The starting design is an antibody Fv aimed at Nse1 (non-structural maintenance of chromosomes element 1) from Schizosaccharomyces pombe, and the modelling cannot place it on that target with any confidence. Every structure and binding effect here is computed, not measured.

Target: MEKERQDGLSDKHKFILQYIMCRTAGVDNEQVRELVQEQYGETATVEDVINELNNSLHNFDFKIKRVQDQLDGRLTLHFQNLSGDPVSQMATPYPPVQIELMRKIIEWIMKCDDYQYSLTTLQIQKLSRKEMGLAPSVIESHLHTFERDGWLRQREGIWTFTNHALAELDAYLHNEYESNLYECNACREIVIAGYVCDCGYCLHVYCCKHLAHVNCINCNTPWANATVIGRW

Starting Fv: VH: QVQLQQSGPRLVRPSQTLSLTCAISGDSVSSDSAAWSWIRQSPSRGLEWLGRTYYRSKWFNDYAVSVKSRITVNPDTSRNQFTLQLNSVTPEDTALYYCARGYEYVWGSYPFDYWGQGTLVTVSS VL: QSALTQPASVSGSPGQSITISCTGTSSDVGAYNYVSWYQQHPDKAPKVLLYDVSNRPSGVSSRFSGSKSGNTASLTISGLQAEDQADYHCSSYTTSSTLVFGGGTKLTVL

Folding the sequences together gives this model.
């Protein structure tokens, strides 16, 4: 019943919320838009429904965040728990050794050389043996678990954060790794896939792709000469 | 339902500071999907965006070049509002002042979907 | 001095289509598809008609449509009605993280 509210949420709002909550790695904004139109009519917007949900969710320290992919600009919606330590929130189902490994992987990604913001499986195995005494087969098992649960992604054995992880860890990364961060000058979000000019002006791959200019607006150096951030 | 309620003086003398307040209900000034702007309108210049404040892991401000040396836009999270201060005003600053929410429908796009009621500010001795 | 150029006025008869142009530069209208259009009736705040060149928010008639080519965006109003008599403003996000408006266009319905 769309017309009735129970403590701030209608039955249709609860349905949309459940749809998003059940997809912990995020859900495509367009899939939610289609669902909103089915429940509320063709003129309903996902933006209004999410805003109304967030007004109610704030009282319980939850929210739904829209995240833009740094490469292709695709929007996804992510349910977040704002209470407590983000790493502890992500690690609630994990034994202590996996929690510590996740904290170390975050550190290693943020401090890796040459702006890569990513690690190979071999690099993770070597660092975890050196710093934690863990066997390579244990690391492979834990990486699979982190990938399955939507915290890390890999391509050909190169591991980095998912969009879900970036959303959940945003405050943690700013607090603990401020000196290792790049932020996009167009949208102000953390960059792990993008470009940085020698003058410090930084853009996501997607943000740079949509500029009409071939040169950096701040120093006029061609973007073709900028340092690449991330491995994409 | 988002609502923006403006308050502040309607008459300001030249060389003084123009201060306006915009109270927000139905959203948070620290929303990471919104940016909070001041816009003014005069018959001779039309609509003119002055500046904004917004939160993305930290606070940011962007100001129009024409007023950058004289403007400050500040959030007040405890009162859920934001303010405009425009220093050293002249009669050319006489205008109808609006606050507005820019909402991020698409990355980098902030159309103004909610506006305050407007405050006509006259700068005159 | 507005950053974006619009015609000062346009007119049309009920039922006709009219188009309002908004010309900027490669650092604003030409840089992104972040062009918005606003309708403003007398003594009222502006109301968003279109965002991102051509997207209509909920409640905006399909008679309003938008397009962009190069540095010029266009608002088209089809099936002109008396209530469309208003001022129309375009805006664009810039590559300097600022926002600029056009000078506005007064639409008269004859």
């Amino acid at each position: 019943m769309e017309k009735e509210r129970q403590d701030g949420l209608s039955d249709k709002h609860k349905f949309i919320l459940q749809y998003i909550m059940c997809r912990t790695a995020g859900v495509d904004n367009e899939q939610v838009r289609e669902l909103v139109q089915e429940q509320y009519g063709e003129t309903a917007t996902v933006e209004d429904v999410i805003n109304e949900l967030n007004n109610s969710l704030h009282n319980f320290d939850f929210k739904i965040k829209r995240v833009q992919d740094q490469l292709d600009g695709r929007l996804t919606l992510h349910f977040q728990n704002l209470s407590g330590d983000p790493v502890s929130q992500m690690a609630t189902p994990y034994p202590p050794v996996q929690i510590e490994l996740m904290r170390k992987i975050i550190e290693w990604i943020m401090k890796c050389d040459d702006y890569q913001y990513s690690l190979t499986t071999l690099q993770i195995q070597k660092l975890s043996r050196k710093e934690m005494g863990l066997a390579p087969s244990v690391i492979e098992s834990h990486l699979h678990t982190f990938e399955r649960d939507g915290w890390l992604r890999q391509r050909e054995g190169i591991w980095t954060f998912t969009n879900h992880a970036l959303a959940e860890l945003d405050a943690y990364l700013h607090n603990e790794y401020e000196s290792n961060l790049y932020e996009c000058n167009a949208c102000r979000e953390i960059v792990i896939a993008g470009y940085v000019c020698d003058c410090g002006y930084c853009l996501h791959v997607y943000c740079c792709k949509h500029l009409a200019h071939v040169n950096c607006i701040n120093c006029n150096t061609p973007w073709a000469n900028a340092t690449v951030i991330g491995r994409w | 339902q988002v609502q923006l309620q403006q308050s502040g003086p309607r008459l300001v003398r030249p060389s003084q500071t123009l201060s306006l307040t915009c109270a927000i209900s139905g959203d948070s000034v620290s929303s990471d999907s919104a940016a909070w702007s001041w816009i003014r309108q005069s018959p001779s210049r039309g609509l003119e965006w002055l500046g904004r404040t917004y939160y993305r892991s930290k606070w940011f401000n962007d100001y129009a070049v024409s007023v950058k040396s004289r403007i400050t836009v500040n959030p007040d999270t405890s009162r859920n509002q934001f303010t405009l201060q425009l220093n050293s005003v002249t009669p050319e600053d006489t205008a109808l002042y609006y606050c507005a929410r820019g909402y991020e429908y698409v990355w980098g796009s902030y159309p103004f979907d909610y506006w305050g009621q407007g405050t006509l500010v006259t700068v005159s001795s | 001095q507005s950053a974006l150029t619009q015609p000062a006025s346009v007119s049309g008869s009920p039922g006709q289509s009219i188009t309002i142009s908004c010309t900027g530069t490669s650092s604003d209208v030409g840089a992104y598809n972040y062009v918005s259009w606003y309708q403003q009736h007398p003594d009222k705040a502006p109301k968003v008609l279109l965002y991102d060149v051509s997207n209509r928010p909920s409640g905006v008639s399909s008679r309003f449509s938008g397009s962009k080519s190069g540095n010029t965006a266009s608002l088209t109003i089809s099936g002109l009605q008396a209530e469309d008599q208003a001022d129309y403003h375009c805006s664009s996000y810039t590559t300097s993280s600022t926002l600029v408006f056009g000078g506005g266009t007064k639409l008269t319905v004859l």

Binder residues carry H: or L: for the heavy or light chain, and unprefixed residues belong to Nse1. Numbering runs sequentially along each chain and follows no antibody scheme. Each trial is compared with the reference, meaning the best design so far.

Trial 1 is H:Phe60→Tyr/H:Tyr105→His/L:Thr95→Val, and against Nse1 this variant is predicted to be as poor a binder as the start. The substitutions sit in CDR-H2, CDR-H3 and CDR-L3, respectively. Neither design settles into a reliable pose, so there are no contacts to interpret, and the start remains the reference.

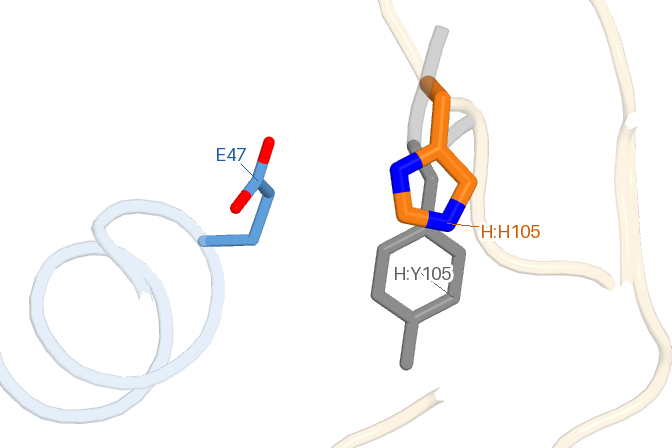
H:Tyr105→His near Glu47, with the old binder laid onto the new pose, the old side chain gray, the new one orange and the target blue. Throughout, dashed lines are the polar contacts of just the one model drawn; the text counts only contacts that most of the models share.

In trial 2, predicted affinity after H:Ser57→Tyr/H:Phe60→Tyr/H:Val106→Ile/L:Tyr32→Trp/L:Ser97→Tyr stands far above that of the reference. A defined interface appears. In CDR-L1, L:Trp32 nestles against Ala186, Leu203, His210, Leu211 and Ile217, a largely hydrophobic patch that should suit a broad indole ring. In CDR-L3, L:Tyr97 hydrogen-bonds to the Cys184 backbone and lies against Asn185 and Arg188.

In CDR-H2, H:Tyr57 rests on His174 and H:Tyr60 on Arg188, while H:Ile106 in CDR-H3 only grazes Arg66 and His210. The added aromatic surface plausibly anchors the pose, but no single substitution can take the credit. All five carry forward.

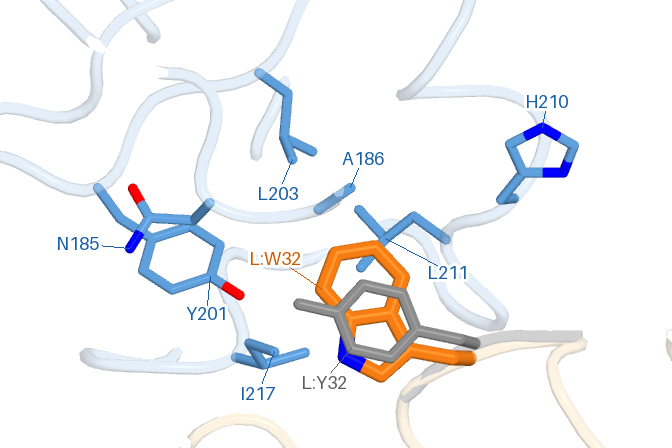
L:Tyr32→Trp among Ala186, Leu203, His210, Leu211 and Ile217, with the old binder superposed on the new pose.

For trial 3's H:Ser33→Asp/H:Ile106→Val variant, modelled binding persists about unchanged. H:Ser33 in CDR-H1 has no stable partner, whereas the aspartate forms a salt bridge with Arg66. The valine sits against His210, which isoleucine only brushes. The new ion pair may just repay the cost of stripping water from its charges. Neither substitution is kept.

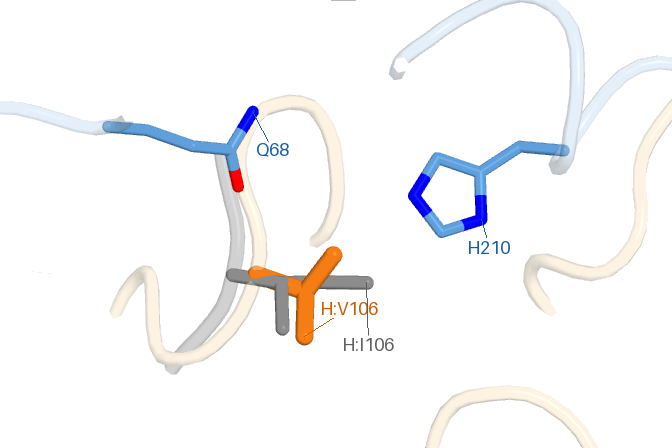
H:Ile106→Val beside Gln68 and His210.

Once H:Tyr57→His/H:Trp107→Ser is in the sequence, in trial 4, affinity is expected to be higher. H:His57 stays against His174 and adds hydrogen bonds to it and to Glu183. In CDR-H3, H:Trp107 spreads over Val67, Gln68, Cys187 and Glu189. Serine keeps the Cys187 contact and the backbone hydrogen bond to Gln68, and adds a side-chain bond to that glutamine.

Elsewhere, H:Arg56 meets Arg188, and L:Tyr97 trades its Asn185 contact for Ala186, bonding to the backbone there. A small hydroxyl may suit the partly polar surroundings of Gln68 better than an indole, though the two effects are not separated. This pair makes the new reference.

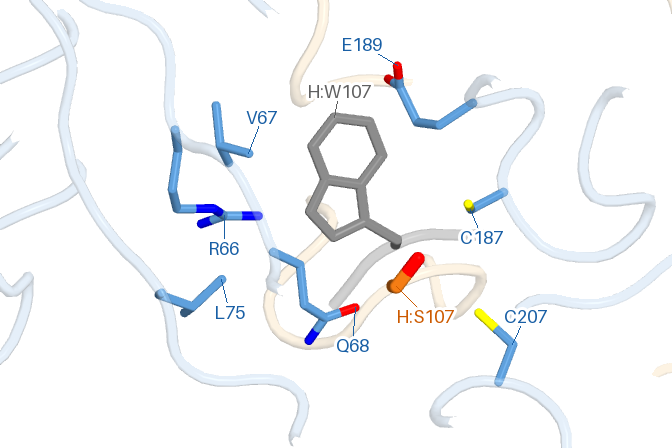
H:Trp107→Ser with Val67, Gln68, Cys187 and Glu189.

Trial 5 brings H:Asp32→Gln/H:His57→Arg, predicted to give a far worse Nse1 binder than the reference. H:Asp32 in CDR-H1 has a salt bridge with Lys63, but neutral glutamine merely skims Lys63, Lys65 and Asp170. The arginine looks well supplied, with salt bridges to Asp170, Glu183 and Glu189 and hydrogen bonds to His174 and the Arg188 backbone.

However, H:Gly26 and H:Asp27 lose Asn51, and H:Tyr103 no longer leans on Arg66. The missing charge could loosen CDR-H1, or the long arginine could shift the heavy chain. Both substitutions are dropped.

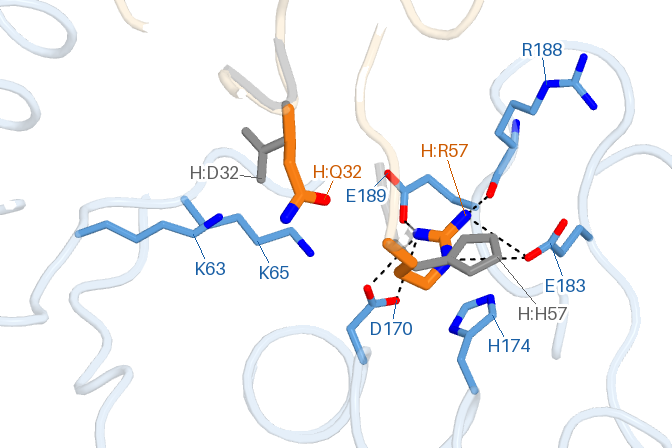
H:His57→Arg/H:Asp32→Gln with Lys63, Lys65, Asp170, His174, Glu183 and Glu189.

In trial 6, computed affinity after H:Asp32→Glu/H:Ile106→Val stands about level with that of the reference, which stays. Glutamate retains the Lys63 bridge and reaches Lys65 too, but it also approaches Asp170, so repulsion may cancel the gain. Either side chain at H:106 contacts His210.

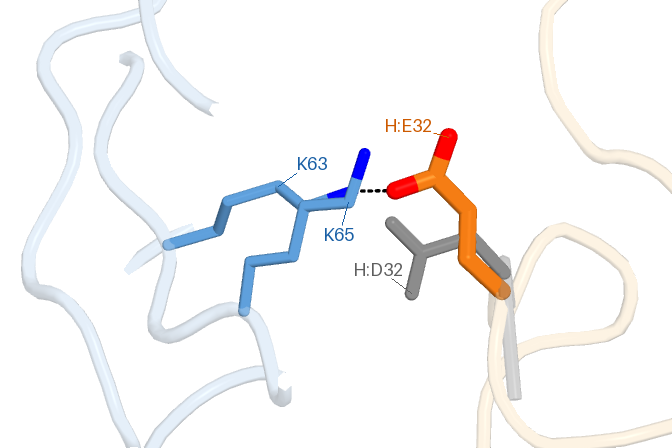
H:Asp32→Glu beside Lys63 and Lys65.

For the H:His57→Tyr/H:Ile106→Val variant of trial 7, predicted binding improves slightly. Tyrosine keeps the His174 contact without histidine's hydrogen bonds, and valine still meets His210. Also lost are the packing of H:Arg56 against Arg188 and H:Tyr103 against Arg66, and the bond from the H:Ser107 backbone to Gln68. The contacts do not explain this small gain, but the variant becomes the reference.

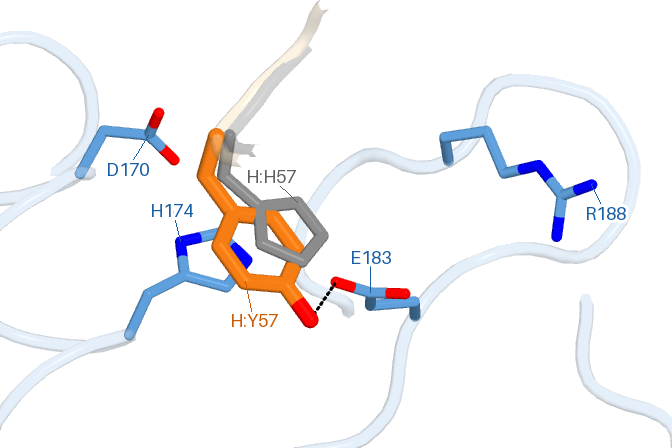
H:His57→Tyr with Asp170, His174, Glu183 and Arg188.

Once trial 8 puts H:Tyr57→His/H:Tyr103→Trp/H:Val106→Thr in place, affinity is expected to be essentially unchanged. Histidine regains its bond to Glu183, and tryptophan lies against Glu47 just as H:Tyr103 does. Threonine makes only glancing contact with Gln68 and His210, while the CDR-H3 backbone gains bonds to Arg66 and Gln68. Small gains and losses seem to balance, and nothing is kept.

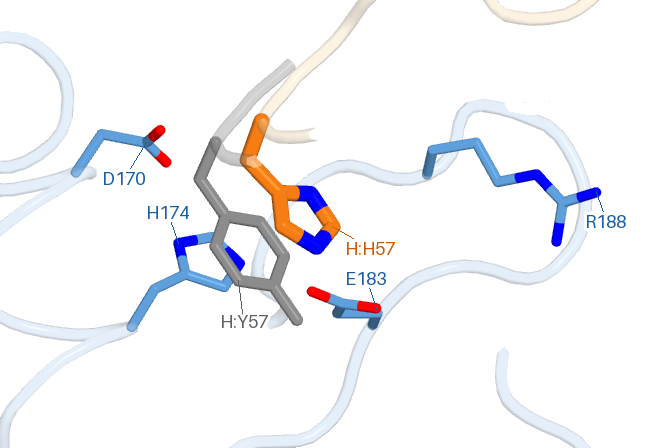
H:Tyr57→His among Asp170, His174, Glu183 and Arg188.

Trial 9, H:Tyr57→His/H:Val106→Thr/H:Pro111→Tyr, is modelled as about as good a binder as the reference. Histidine bonds to His174 and Glu183, and H:Thr106 exchanges the His210 contact for a bond from its backbone to Gln68. Neither residue at H:111 in CDR-H3 engages the target steadily. H:Asp32 picks up Lys65, but H:Glu104 loses its backbone bond to Arg66, and the H:Ser107 side chain lets go of Gln68 and Cys187. The reference holds.

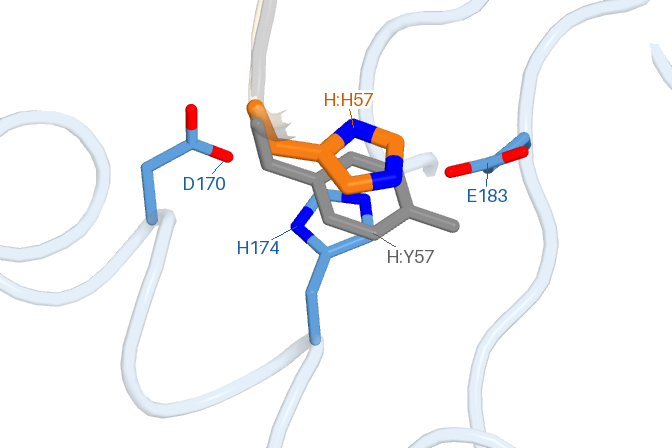
H:Tyr57→His near Asp170, His174 and Glu183.

In trial 10, predicted affinity after H:Tyr57→His/L:Ser26→Asp stands roughly level with that of the reference, so neither is retained. Serine and aspartate alike scarcely reach His213 from CDR-L1, making this the cleanest look at H:57. Histidine's bonds to His174 and Glu183 apparently bring little net advantage over a tyrosine ring resting on His174.

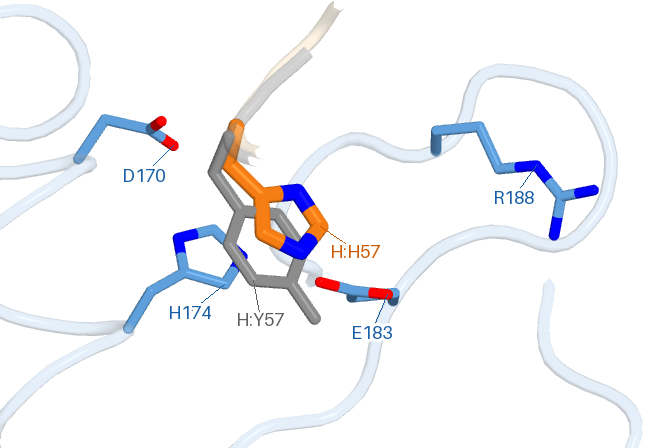
H:Tyr57→His alongside Asp170, His174, Glu183 and Arg188.

For trial 11's H:Tyr57→His/H:Val106→Thr/H:Tyr110→Trp variant, computed binding deteriorates. Histidine makes its familiar bonds and threonine stays against His210. H:Tyr110 in CDR-H3 has no lasting target contact, and tryptophan only grazes Ala186. Although a few contacts appear elsewhere, H:Asp62 loses its salt bridge with Arg188. Since trials 8 and 9 tolerate the first two substitutions, the bulkier H:Trp110 is the likeliest suspect, though it is not tested alone. The set is discarded.

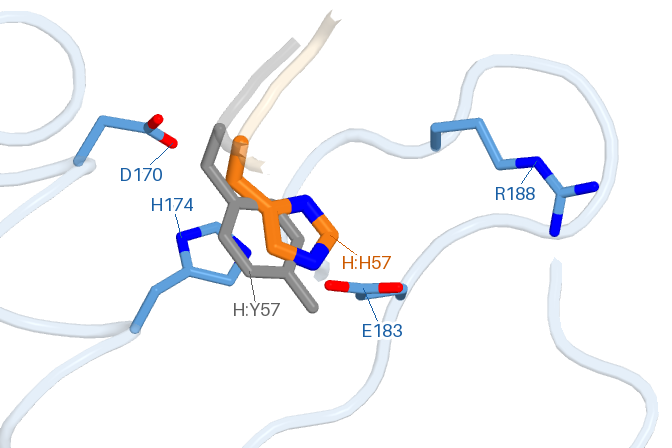
H:Tyr57→His with Asp170, His174, Glu183 and Arg188 around it.

With H:Tyr57→His/H:Ser107→Thr in the sequence for trial 12, affinity is predicted to be lower. Histidine again bonds to His174 and Glu183. Threonine preserves serine's Gln68 hydrogen bond and Cys187 contact, and also presses against Gln68. Given that the histidine looks neutral in trial 10, the extra methyl may crowd this site or strain the loop, which would also fit trial 4. The reference is unchanged.

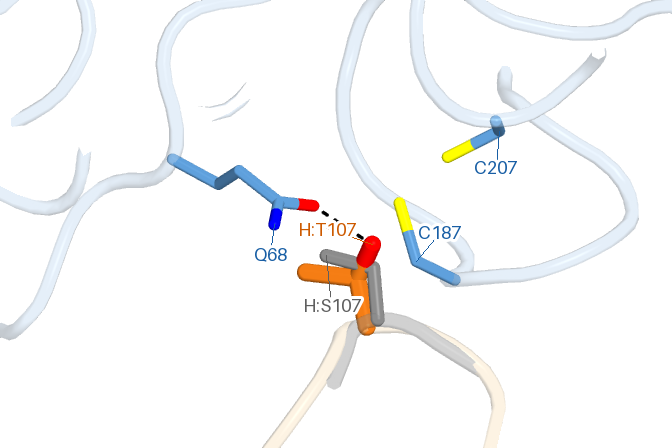
H:Ser107→Thr beside Gln68, Cys187 and Cys207.

Trial 13 introduces H:Tyr57→His/H:Asp62→Tyr, and toward Nse1 this variant is predicted to be a better binder than the reference. H:His57 lies against His174 and Glu183 and bonds to the latter. At framework position H:62, a salt bridge with Arg188 becomes a hydrogen bond. H:Tyr54 loses its bond to that arginine, H:Arg56 settles against it, and L:Asn33 gains a bond to the Lys209 backbone.

Tyrosine may hold Arg188 at a lower desolvation cost than aspartate, though it could depend on the accompanying histidine. Both enter the reference.

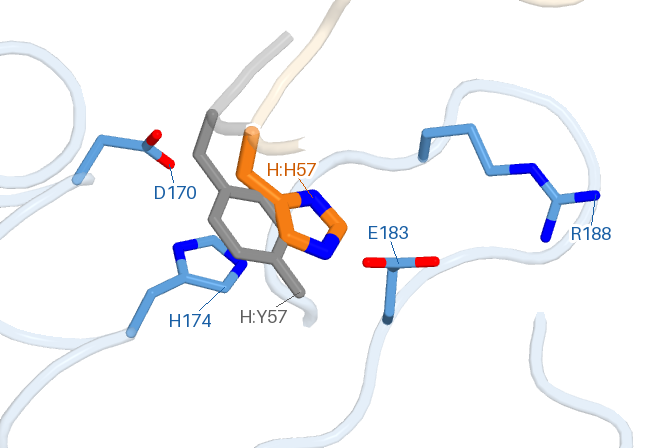
H:Tyr57→His in the vicinity of Asp170, His174, Glu183 and Arg188.

In trial 14, modelled affinity after H:Tyr62→Asp/L:Tyr97→Trp stands far below that of the reference. The restored aspartate hardly reaches Arg188, so its earlier salt bridge does not return. L:Trp97 touches Ala186 but lacks tyrosine's hydrogen bond to that backbone. H:Tyr54 recovers Arg188, while H:Val106 loses His210 and L:Asn33 loses Lys209. Undoing H:Tyr62 plausibly explains part of the drop, and a larger ring with no hydroxyl at L:97 may add to it. Neither is kept.

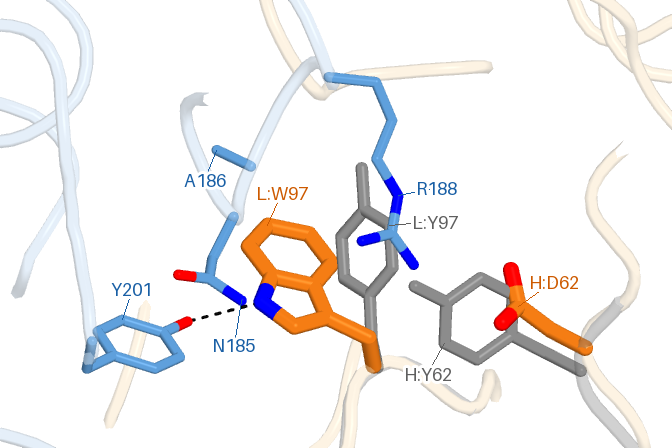
L:Tyr97→Trp/H:Tyr62→Asp with Asn185, Ala186, Arg188 and Tyr201.

The best design overall comes from trial 13. It differs from the start by H:Ser57→His/H:Phe60→Tyr/H:Asp62→Tyr/H:Trp107→Ser/L:Tyr32→Trp/L:Ser97→Tyr, has a confidently modelled interface and is predicted to bind far better.

Final Fv: VH: QVQLQQSGPRLVRPSQTLSLTCAISGDSVSSDSAAWSWIRQSPSRGLEWLGRTYYRHKWYNYYAVSVKSRITVNPDTSRNQFTLQLNSVTPEDTALYYCARGYEYVSGSYPFDYWGQGTLVTVSS VL: QSALTQPASVSGSPGQSITISCTGTSSDVGAWNYVSWYQQHPDKAPKVLLYDVSNRPSGVSSRFSGSKSGNTASLTISGLQAEDQADYHCSSYTTSYTLVFGGGTKLTVL

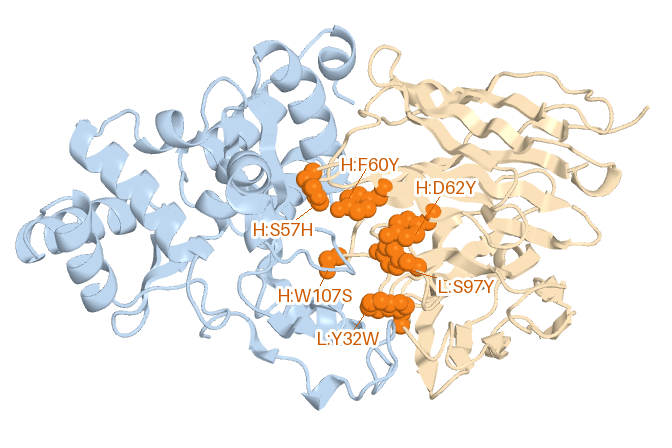
The whole final complex, with Nse1 pale blue, the binder pale orange and side chains that differ from the start as orange spheres.

For this target, the predictions favor a large aromatic at L:32 on the patch around His210, Leu211 and Ile217, and a tyrosine at L:97 bonding to the Ala186 backbone. They favor tyrosines at H:60 and H:62 around Arg188, histidine or tyrosine at H:57 against His174, and a small serine at H:107 beside Gln68. An acid at H:32 pairs with Lys63, and valine or isoleucine at H:106 serves against His210. Backbone bonds from H:Gly26, H:Glu104, L:Ala31 and L:Asn33 support these side chains.

The predictions disfavor variants that combine a neutral H:32 with arginine at H:57, or that add bulk at H:107, H:110 or L:97, although each such change comes with others. Extra salt bridges and hydrogen bonds are a poor guide by themselves, so check what the rest of the interface gives up to make them.